Engineer: What is the target, and where does the binder sit on it?

Analyst: It is a TfoX N-terminal domain-containing protein from Alphaproteobacteria, possibly just one domain of it. The binder, a nanobody, covers the target's N-terminal tail, the helix that follows, and an acidic patch from later in the chain. All structures and binding effects here are computed predictions, not laboratory measurements.

Engineer: The target sequence is: MSDLMETVLIERTRELIPDDNVEQKKMFGSTCFMVNGNMLICASKRGLMARVGKDQEAEALSKPHATPCRPAGRPMPGFIRVEPEGIESDKDLKSWVDLARNYVCALPPKQAKPRKSKSGKARP

The starting nanobody, numbered sequentially rather than by an antibody scheme, is: QVQLVESGGGLVQAGGSLRLSCAASGATSSIVYMTWFRQAPGKEREFVAAVRWSTGRTTYLPSVKGRFTISRDNAKNTVYLQMSSLKPEDTAVYYCGGFKSAFKLSIDDLDYWGQGTQVTVSS

Structure prediction before any mutation:
Amino acid sequence: MSDLMETVLIERTRELIPDDNVEQKKMFGSTCFMVNGNMLICASKRGLMARVGKDQEAEALSKPHATPCRPAGRPMPGFIRVEPEGIESDKDLKSWVDLARNYVCALPPKQAKPRKSKSGKARP
Amino acid sequence: QVQLVESGGGLVQAGGSLRLSCAASGATSSIVYMTWFRQAPGKEREFVAAVRWSTGRTTYLPSVKGRFTISRDNAKNTVYLQMSSLKPEDTAVYYCGGFKSAFKLSIDDLDYWGQGTQVTVSS
């Protein structure tokens, strides 16, 4: 570990998430925080990815250092990438956590393991 | 300008404890983060612990979390690393470091560092 940004960001984010059902998962070179099985925020050395939902996207994009998530040029509605400059202070980081929680905590839980309830049918 | 001087290293048996000290002097008001990093022979430097000077928030390498504690004494301008449950893989030269930035936190972004103190953990 030769860069503290990711480790610092993970610890800061963990402390600002008040929810009891929080899991951390390694995904796409990032540490992702899951609330009731739903992705809330991912942290890496490149900054933050916040799941704010489509209805809050315009508000989120008005904030400094925020850009749309566009993996491989493809739109990813409701997800916002935030550069490290935009989360330097705990006040700014908390505002992103709160914005993401406003959407994600209203989602149905996704904690049940996948089950094969229909024999032999695969979803394309 | 800031000077950092480490002390407290030594030889200790596995399971043992050591307390490292880092005395800071000079223009220390510019420091945003103080950190401990280490380098074992033939290995790359790695961060072990950090403390944000203004808030006291701490951050740890996952493999040392729960075993190491970084702390500060503002009156003495000193940072400590309390190490417990030491393992042979903790053997390294330990360095104290300082950052003036809140987000440029790579090892190449260090603004200040000391000469290091050797920690050797025998089995």
């Amino acid at each position: 570990m030769s860069d503290l940004m990711e480790t610092v960001l993970i610890e800061r984010t963990r402390e600002l998430i008040p929810d009891d059902n929080v899991e951390q998962k390694k995904m796409f070179g990032s540490t992702c925080f899951m609330v009731n099985g739903n992705m809330l925020i991912c942290a890496s050395k490149r900054g933050l990815m916040a799941r704010v939902g489509k209805d809050q996207e315009a508000e989120a994009l008005s904030k400094p250092h925020a850009t749309p998530c566009r993996p491989a040029g493809r739109p990813m509605p409701g997800f916002i990438r935030v550069e490290p400059e935009g989360i330097e202070s705990d006040k700014d980081l908390k505002s992103w956590v709160d914005l993401a929680r406003n959407y994600v905590c209203a989602l149905p839980p996704k904690q049940a393991k996948p089950r094969k309830s229909k024999s032999g049918k695969a979803r394309p | 300008q800031v000077q950092l001087v480490e002390s407290g290293g030594g030889l200790v048996q596995a399971g043992g404890s050591l307390r490292l000290s880092c005395a800071a002097s000079g223009a220390t008001s510019s420091i945003v983060y103080m950190t401990w990093f280490r380098q074992a022979p033939g290995k790359e430097r790695e961060f072990v612990a950090a403390v944000r000077w203004s808030t006291g928030r701490t951050t740890y390498l996952p493999s040392v979390k729960g075993r190491f504690t970084i702390s500060r004494d503002n009156a003495k301008n000193t940072v400590y690393l309390q190490m417990s449950s030491l393992k042979p893989e903790d053997t390294a030269v330990y360095y104290c470091g300082g950052f003036k930035s809140a987000f440029k936190l790579s090892i190449d972004d260090l603004d200040y560092w000391g000469q290091g103190t050797q920690v050797t953990v025998s089995s």

The binder's Y33, in CDR1, rests against target V8. Does the Y33->W variant bind more tightly than the starting design?

Analyst: No, predicted binding is weaker. The variant has no reliable pose, so its contacts are unknown. Tryptophan's double ring may be too bulky beside that valine.

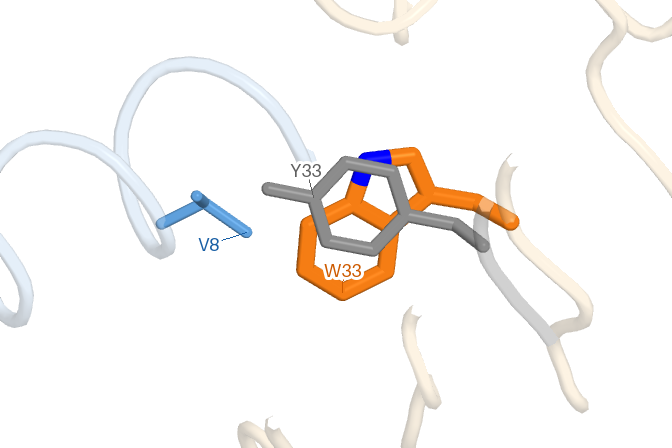
Y33->W beside target V8, with the old side chain gray, the new one orange and target residues blue. In every panel, a dashed line is a polar contact in that particular model; the text counts only contacts that most of the models share.

Engineer: Is the binder worse after Y33->D, which replaces that same ring on target V8 with an acid?

Analyst: Yes, it is predicted to bind far worse, and its placement is uncertain. A short, charged side chain is probably a poor partner for a nonpolar valine.

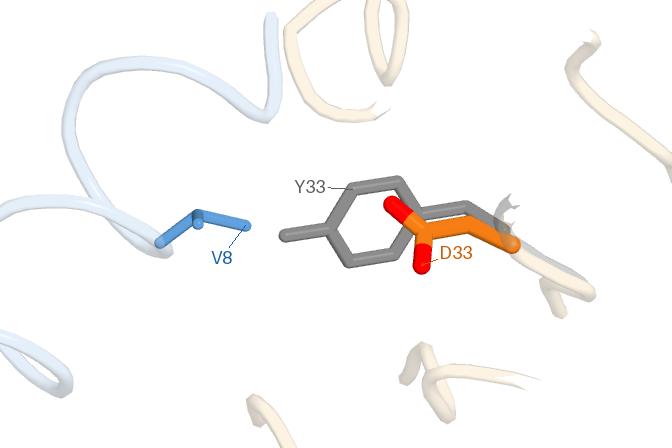
Y33->D near target V8, with the variant laid onto the earlier design's pose.

Engineer: In CDR3, the binder's F103 lies against target M5, P84, E85 and E88. Does F103->P leave binding unchanged?

Analyst: No, computed binding goes down. No dependable pose emerges. Proline restricts the backbone and cannot donate a hydrogen bond, either of which might hurt this loop.

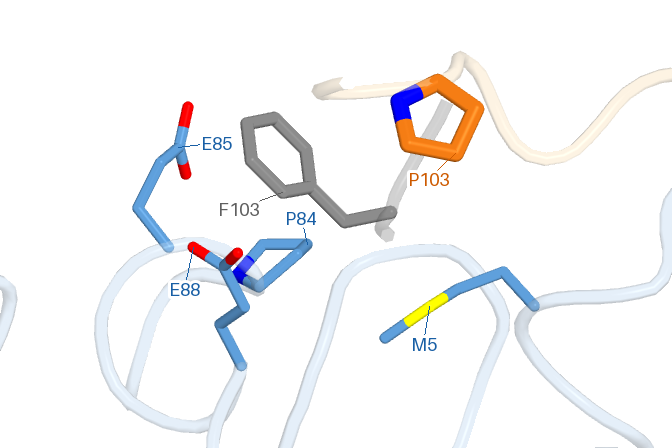
F103->P near target M5, P84, E85 and E88, overlaid on the earlier design's pose.

Engineer: The binder's L105, also in CDR3, nestles against target L4 and M5 and forms a backbone hydrogen bond with L4. Is L105->Y an upgrade or a downgrade?

Analyst: A large predicted downgrade, with no trustworthy pose. Leucine likely fits this greasy spot closely, and a longer, polar-tipped ring could disturb both the packing and the backbone pairing.

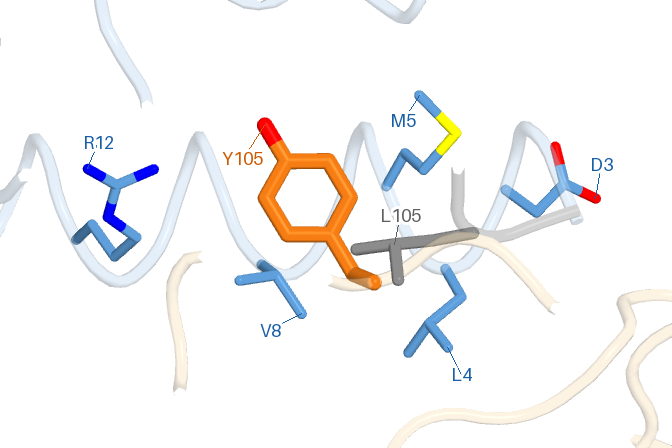
L105->Y among target D3, L4, M5, V8 and R12.

Engineer: Back at the binder's Y33, against target V8, does Y33->N cost us anything?

Analyst: Yes, much of the predicted binding is lost, and the pose is unresolved. Asparagine is neutral, so aspartate's charge was probably not the whole problem. Both lack a substantial nonpolar surface.

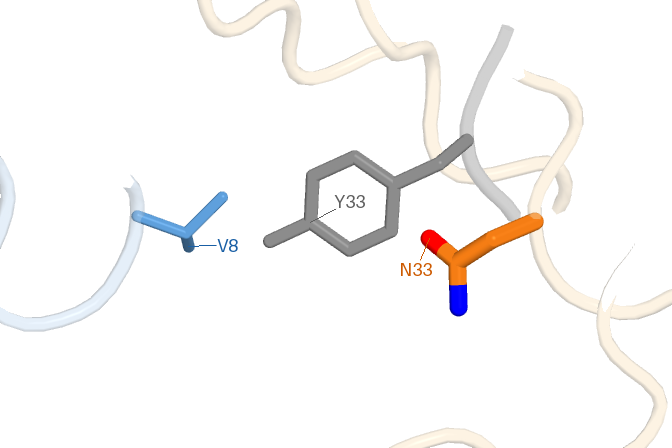
Y33->N beside target V8.

Engineer: Take the binder's F103 again, with its ring on target M5, P84, E85 and E88. Does F103->S bind more tightly than the starting design?

Analyst: Yes, it is predicted to bind more tightly, and becomes the running best. Serine gives up target M5, keeps the other neighbors, and hydrogen-bonds to target E88 through both side chain and backbone. The binder's S101 also gains a hydrogen bond to E88, and its R52 gains one to E88's backbone. A small donor seems to suit this acidic patch better than phenylalanine or proline.

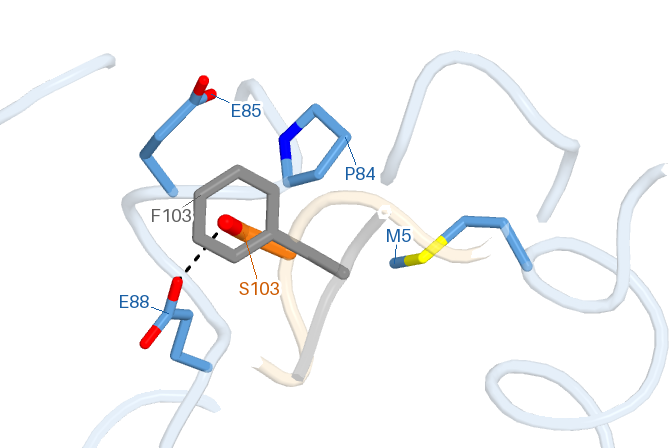
F103->S with target M5, P84, E85 and E88.

Engineer: So the binder's S101, in CDR3, now hydrogen-bonds to target E88. Is the binder worse after S101->R than the running best is?

Analyst: No, it binds better in the prediction, so this is carried forward with F103->S. The arginine only grazes target E88, while the binder's R57 loses its contact with the like-charged target R12. Relief of that repulsion, or general attraction to the acidic patch, may help, but the contacts do not settle it.

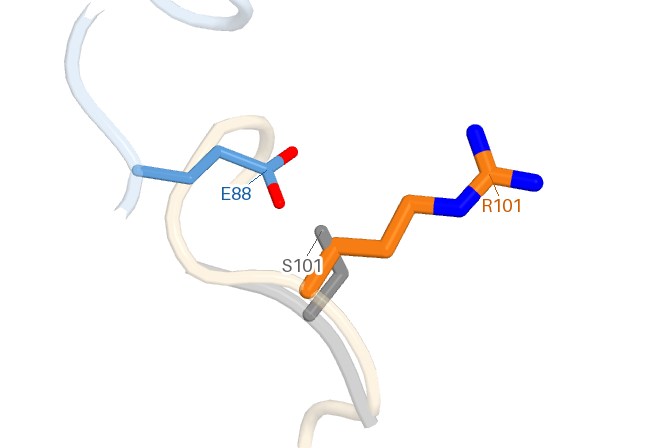
S101->R near target E88.

Engineer: Y33->G removes the binder's side chain that lies on target V8. Does that leave binding unchanged?

Analyst: No, predicted binding falls sharply, and the binder cannot be placed with confidence. Glycine presumably leaves a gap and loosens the backbone.

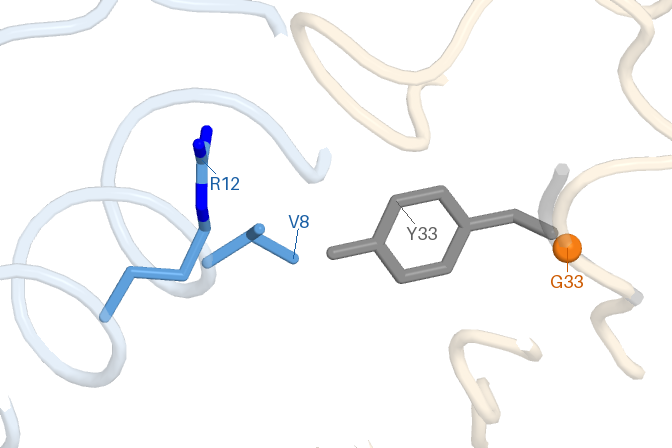
Y33->G near target V8 and R12, laid onto the earlier design's pose.

Engineer: The binder's S106, in CDR3, touches target D3. Is S106->N an upgrade or a downgrade?

Analyst: Neither; it is a sideways move in predicted binding, and serine stays. Asparagine keeps the contact and adds a hydrogen bond to target D3. That bond may simply replace bonds to water.

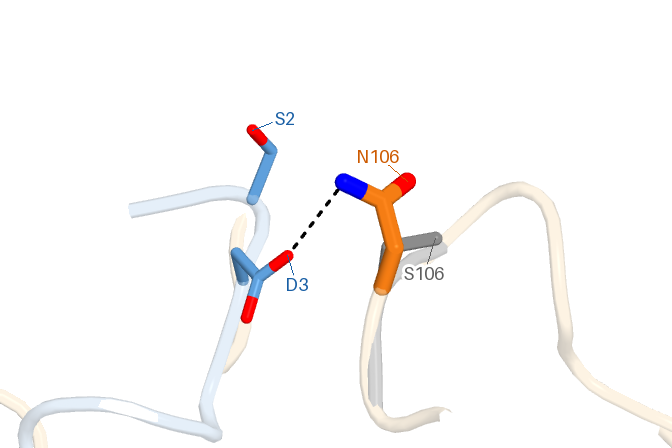
S106->N beside target S2 and D3.

Engineer: In CDR2, the binder's T59 sits on target T7, V8 and E11, hydrogen-bonding to E11. Does T59->I cost us anything?

Analyst: No cost; predicted binding holds, though the running best stays. Isoleucine keeps target T7 and V8 but loses E11. Around target E88, the binder's R101 gains a salt bridge and its A102 a backbone hydrogen bond, while its R52 loses a hydrogen bond and its S103 some packing. These shifts may cancel out.

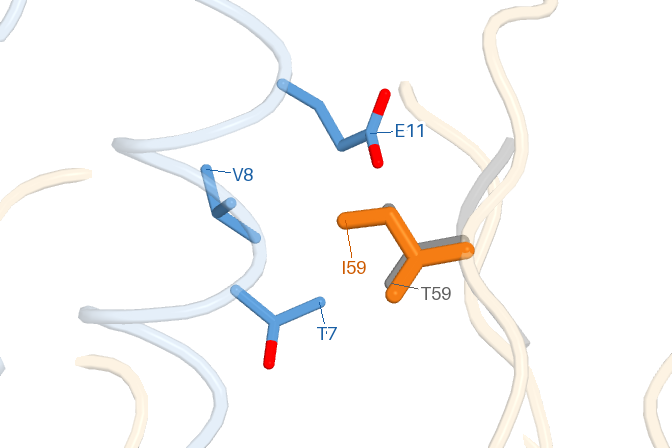
T59->I with target T7, V8 and E11.

Engineer: What about T59->H, replacing the same threonine on target T7, V8 and E11? Does it bind more tightly than the running best?

Analyst: No, computed binding is essentially unchanged, so threonine remains. Histidine keeps target V8 and the hydrogen bond to E11 but loses T7, and the binder's R101 again forms a salt bridge with target E88. The position appears tolerant, with all the residues tried there touching V8.

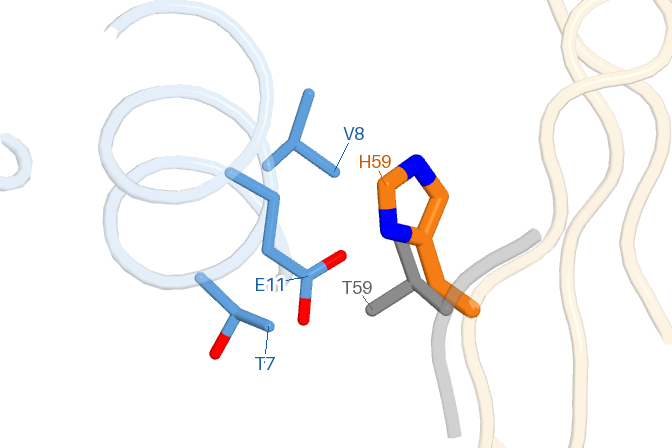
T59->H with target T7, V8 and E11.

Engineer: The binder's R52, in CDR2, hydrogen-bonds to the backbone of target E88 and lies near the positive target R12. Is the binder worse after R52->A?

Analyst: No, it is expected to bind about the same, and the substitution is not kept. Alanine makes no lasting contact. The binder's R101 gains a salt bridge to target E88, while its R57 returns to target R12. One favorable interaction and one repulsion seem to be traded for others.

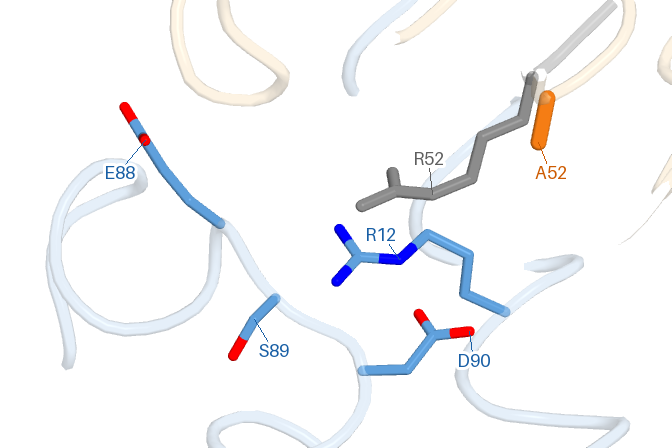
R52->A near target R12, E88, S89 and D90.

Engineer: The binder's S54, also in CDR2, has no consistent contact with the target. Does S54->D leave binding unchanged?

Analyst: No, predicted binding goes up, and this design becomes the running best. Aspartate makes no consistent contact either, and the binder's Y33 eases away from target V8. The contacts do not explain the gain. The acid might steady a loop that carries the binder's R52 and R57, but that is conjecture.

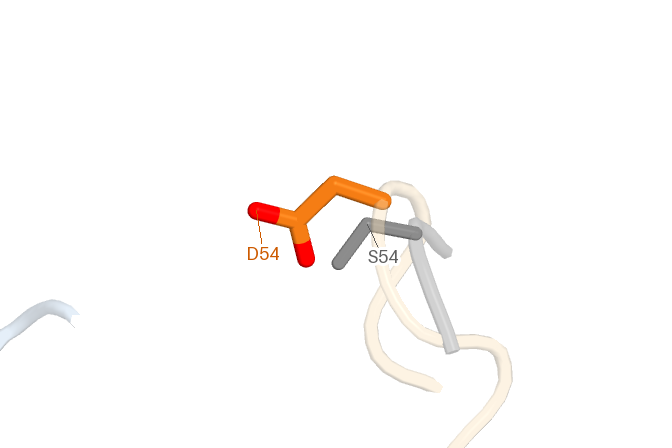
S54->D, with no target residue close enough to be drawn.

Engineer: The binder's Y33 now only brushes target V8 and R12. Is Y33->L an upgrade or a downgrade?

Analyst: Neither; the prediction is about level, and tyrosine stays. Leucine settles against target V8. The binder's R52 swaps its hydrogen bond to target E88 for salt bridges with target E15 and D90. Meanwhile the binder's D54 comes near the like-charged D90, and its T59 loses packing on target V8 and E11. Position 33 seems to need a sizeable hydrophobic group smaller than tryptophan, although leucine is judged in a different background from the earlier substitutions.

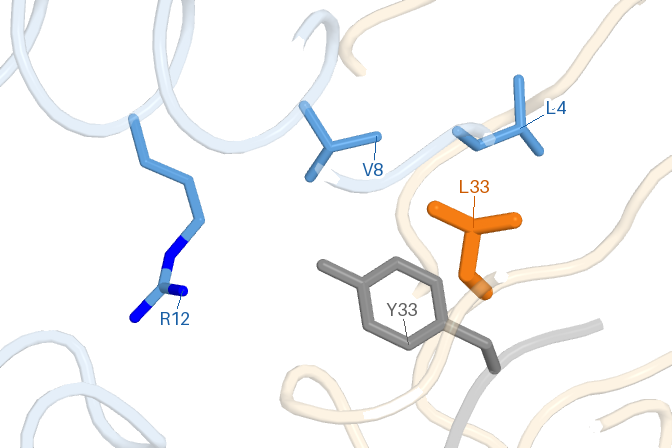
Y33->L with target L4, V8 and R12.

Engineer: The binder's K104, in CDR3, makes only glancing contact with target M5. Does K104->R cost us anything?

Analyst: No cost; modelled binding holds, and lysine is retained. Arginine forms a salt bridge with target E85, but the charge is the same as before, and a bridge at the interface's edge may add little.

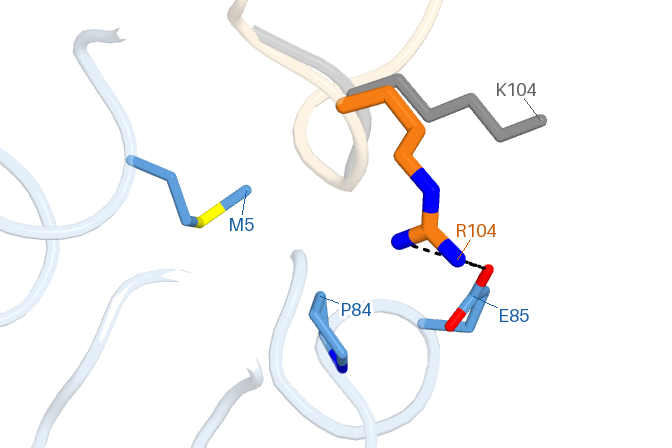
K104->R near target M5, P84 and E85.

Engineer: In the running best, the binder's R57, in CDR2, lies against target R12 and E15 and forms salt bridges with E15 and D90. Does R57->Y bind more tightly?

Analyst: No, predicted binding is far weaker. Tyrosine scarcely reaches target E15, and the salt bridges are gone. The binder's Y33 regains target V8, but its R52 loses the hydrogen bond to target E88 and its T59 loses target E11. Arginine's charge and reach probably anchor this side of the interface, outweighing any repulsion from target R12.

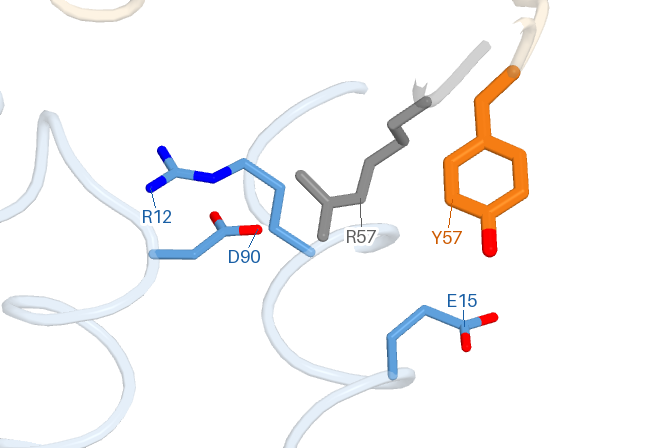
R57->Y with target R12, E15 and D90.

Engineer: Which design comes out best overall?

Analyst: The one carrying F103->S + S101->R + S54->D. It is predicted to bind far better than the start, with moderate confidence in the modelled interface.

Its sequence is: QVQLVESGGGLVQAGGSLRLSCAASGATSSIVYMTWFRQAPGKEREFVAAVRWDTGRTTYLPSVKGRFTISRDNAKNTVYLQMSSLKPEDTAVYYCGGFKRASKLSIDDLDYWGQGTQVTVSS

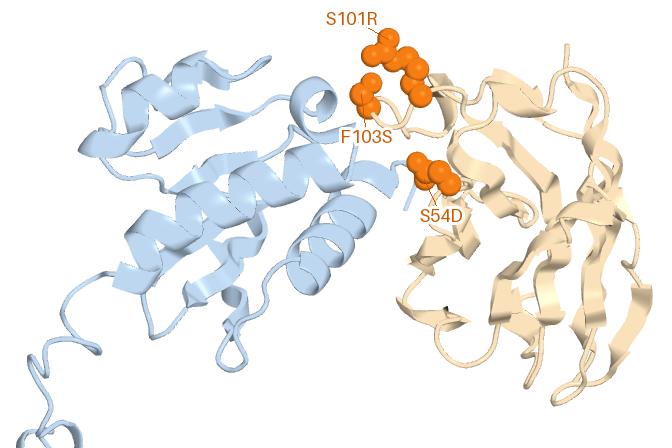
The final complex, with the target pale blue, the binder pale orange and side chains that differ from the start as orange spheres.

Engineer: What does this target want from a binder?

Analyst: The predictions favor a hydrophobic grip on the target's N-terminus, flanked by polar and positive groups facing its acids. The binder's F47, L105 and I107 pair their backbones with target M1, L4 and S2, respectively. Of these, only L105 is varied, and leucine is strongly preferred to tyrosine. Binder position 33, near target V8, favors tyrosine or leucine.

On the acidic side, the predictions favor arginine at binder position 57 for target E15 and D90, and a small hydrogen-bond donor, serine, at 103 for target E88. Arginine at binder position 101 and aspartate at 54 also help, for less clear reasons. Binder positions 52, 59, 104 and 106 tolerate the substitutions tried, and a new hydrogen bond or salt bridge there brings no clear predicted gain.

On the binder, the predictions argue against tryptophan, glycine or short polar residues at 33, proline at 103, and tyrosine at 57 or 105.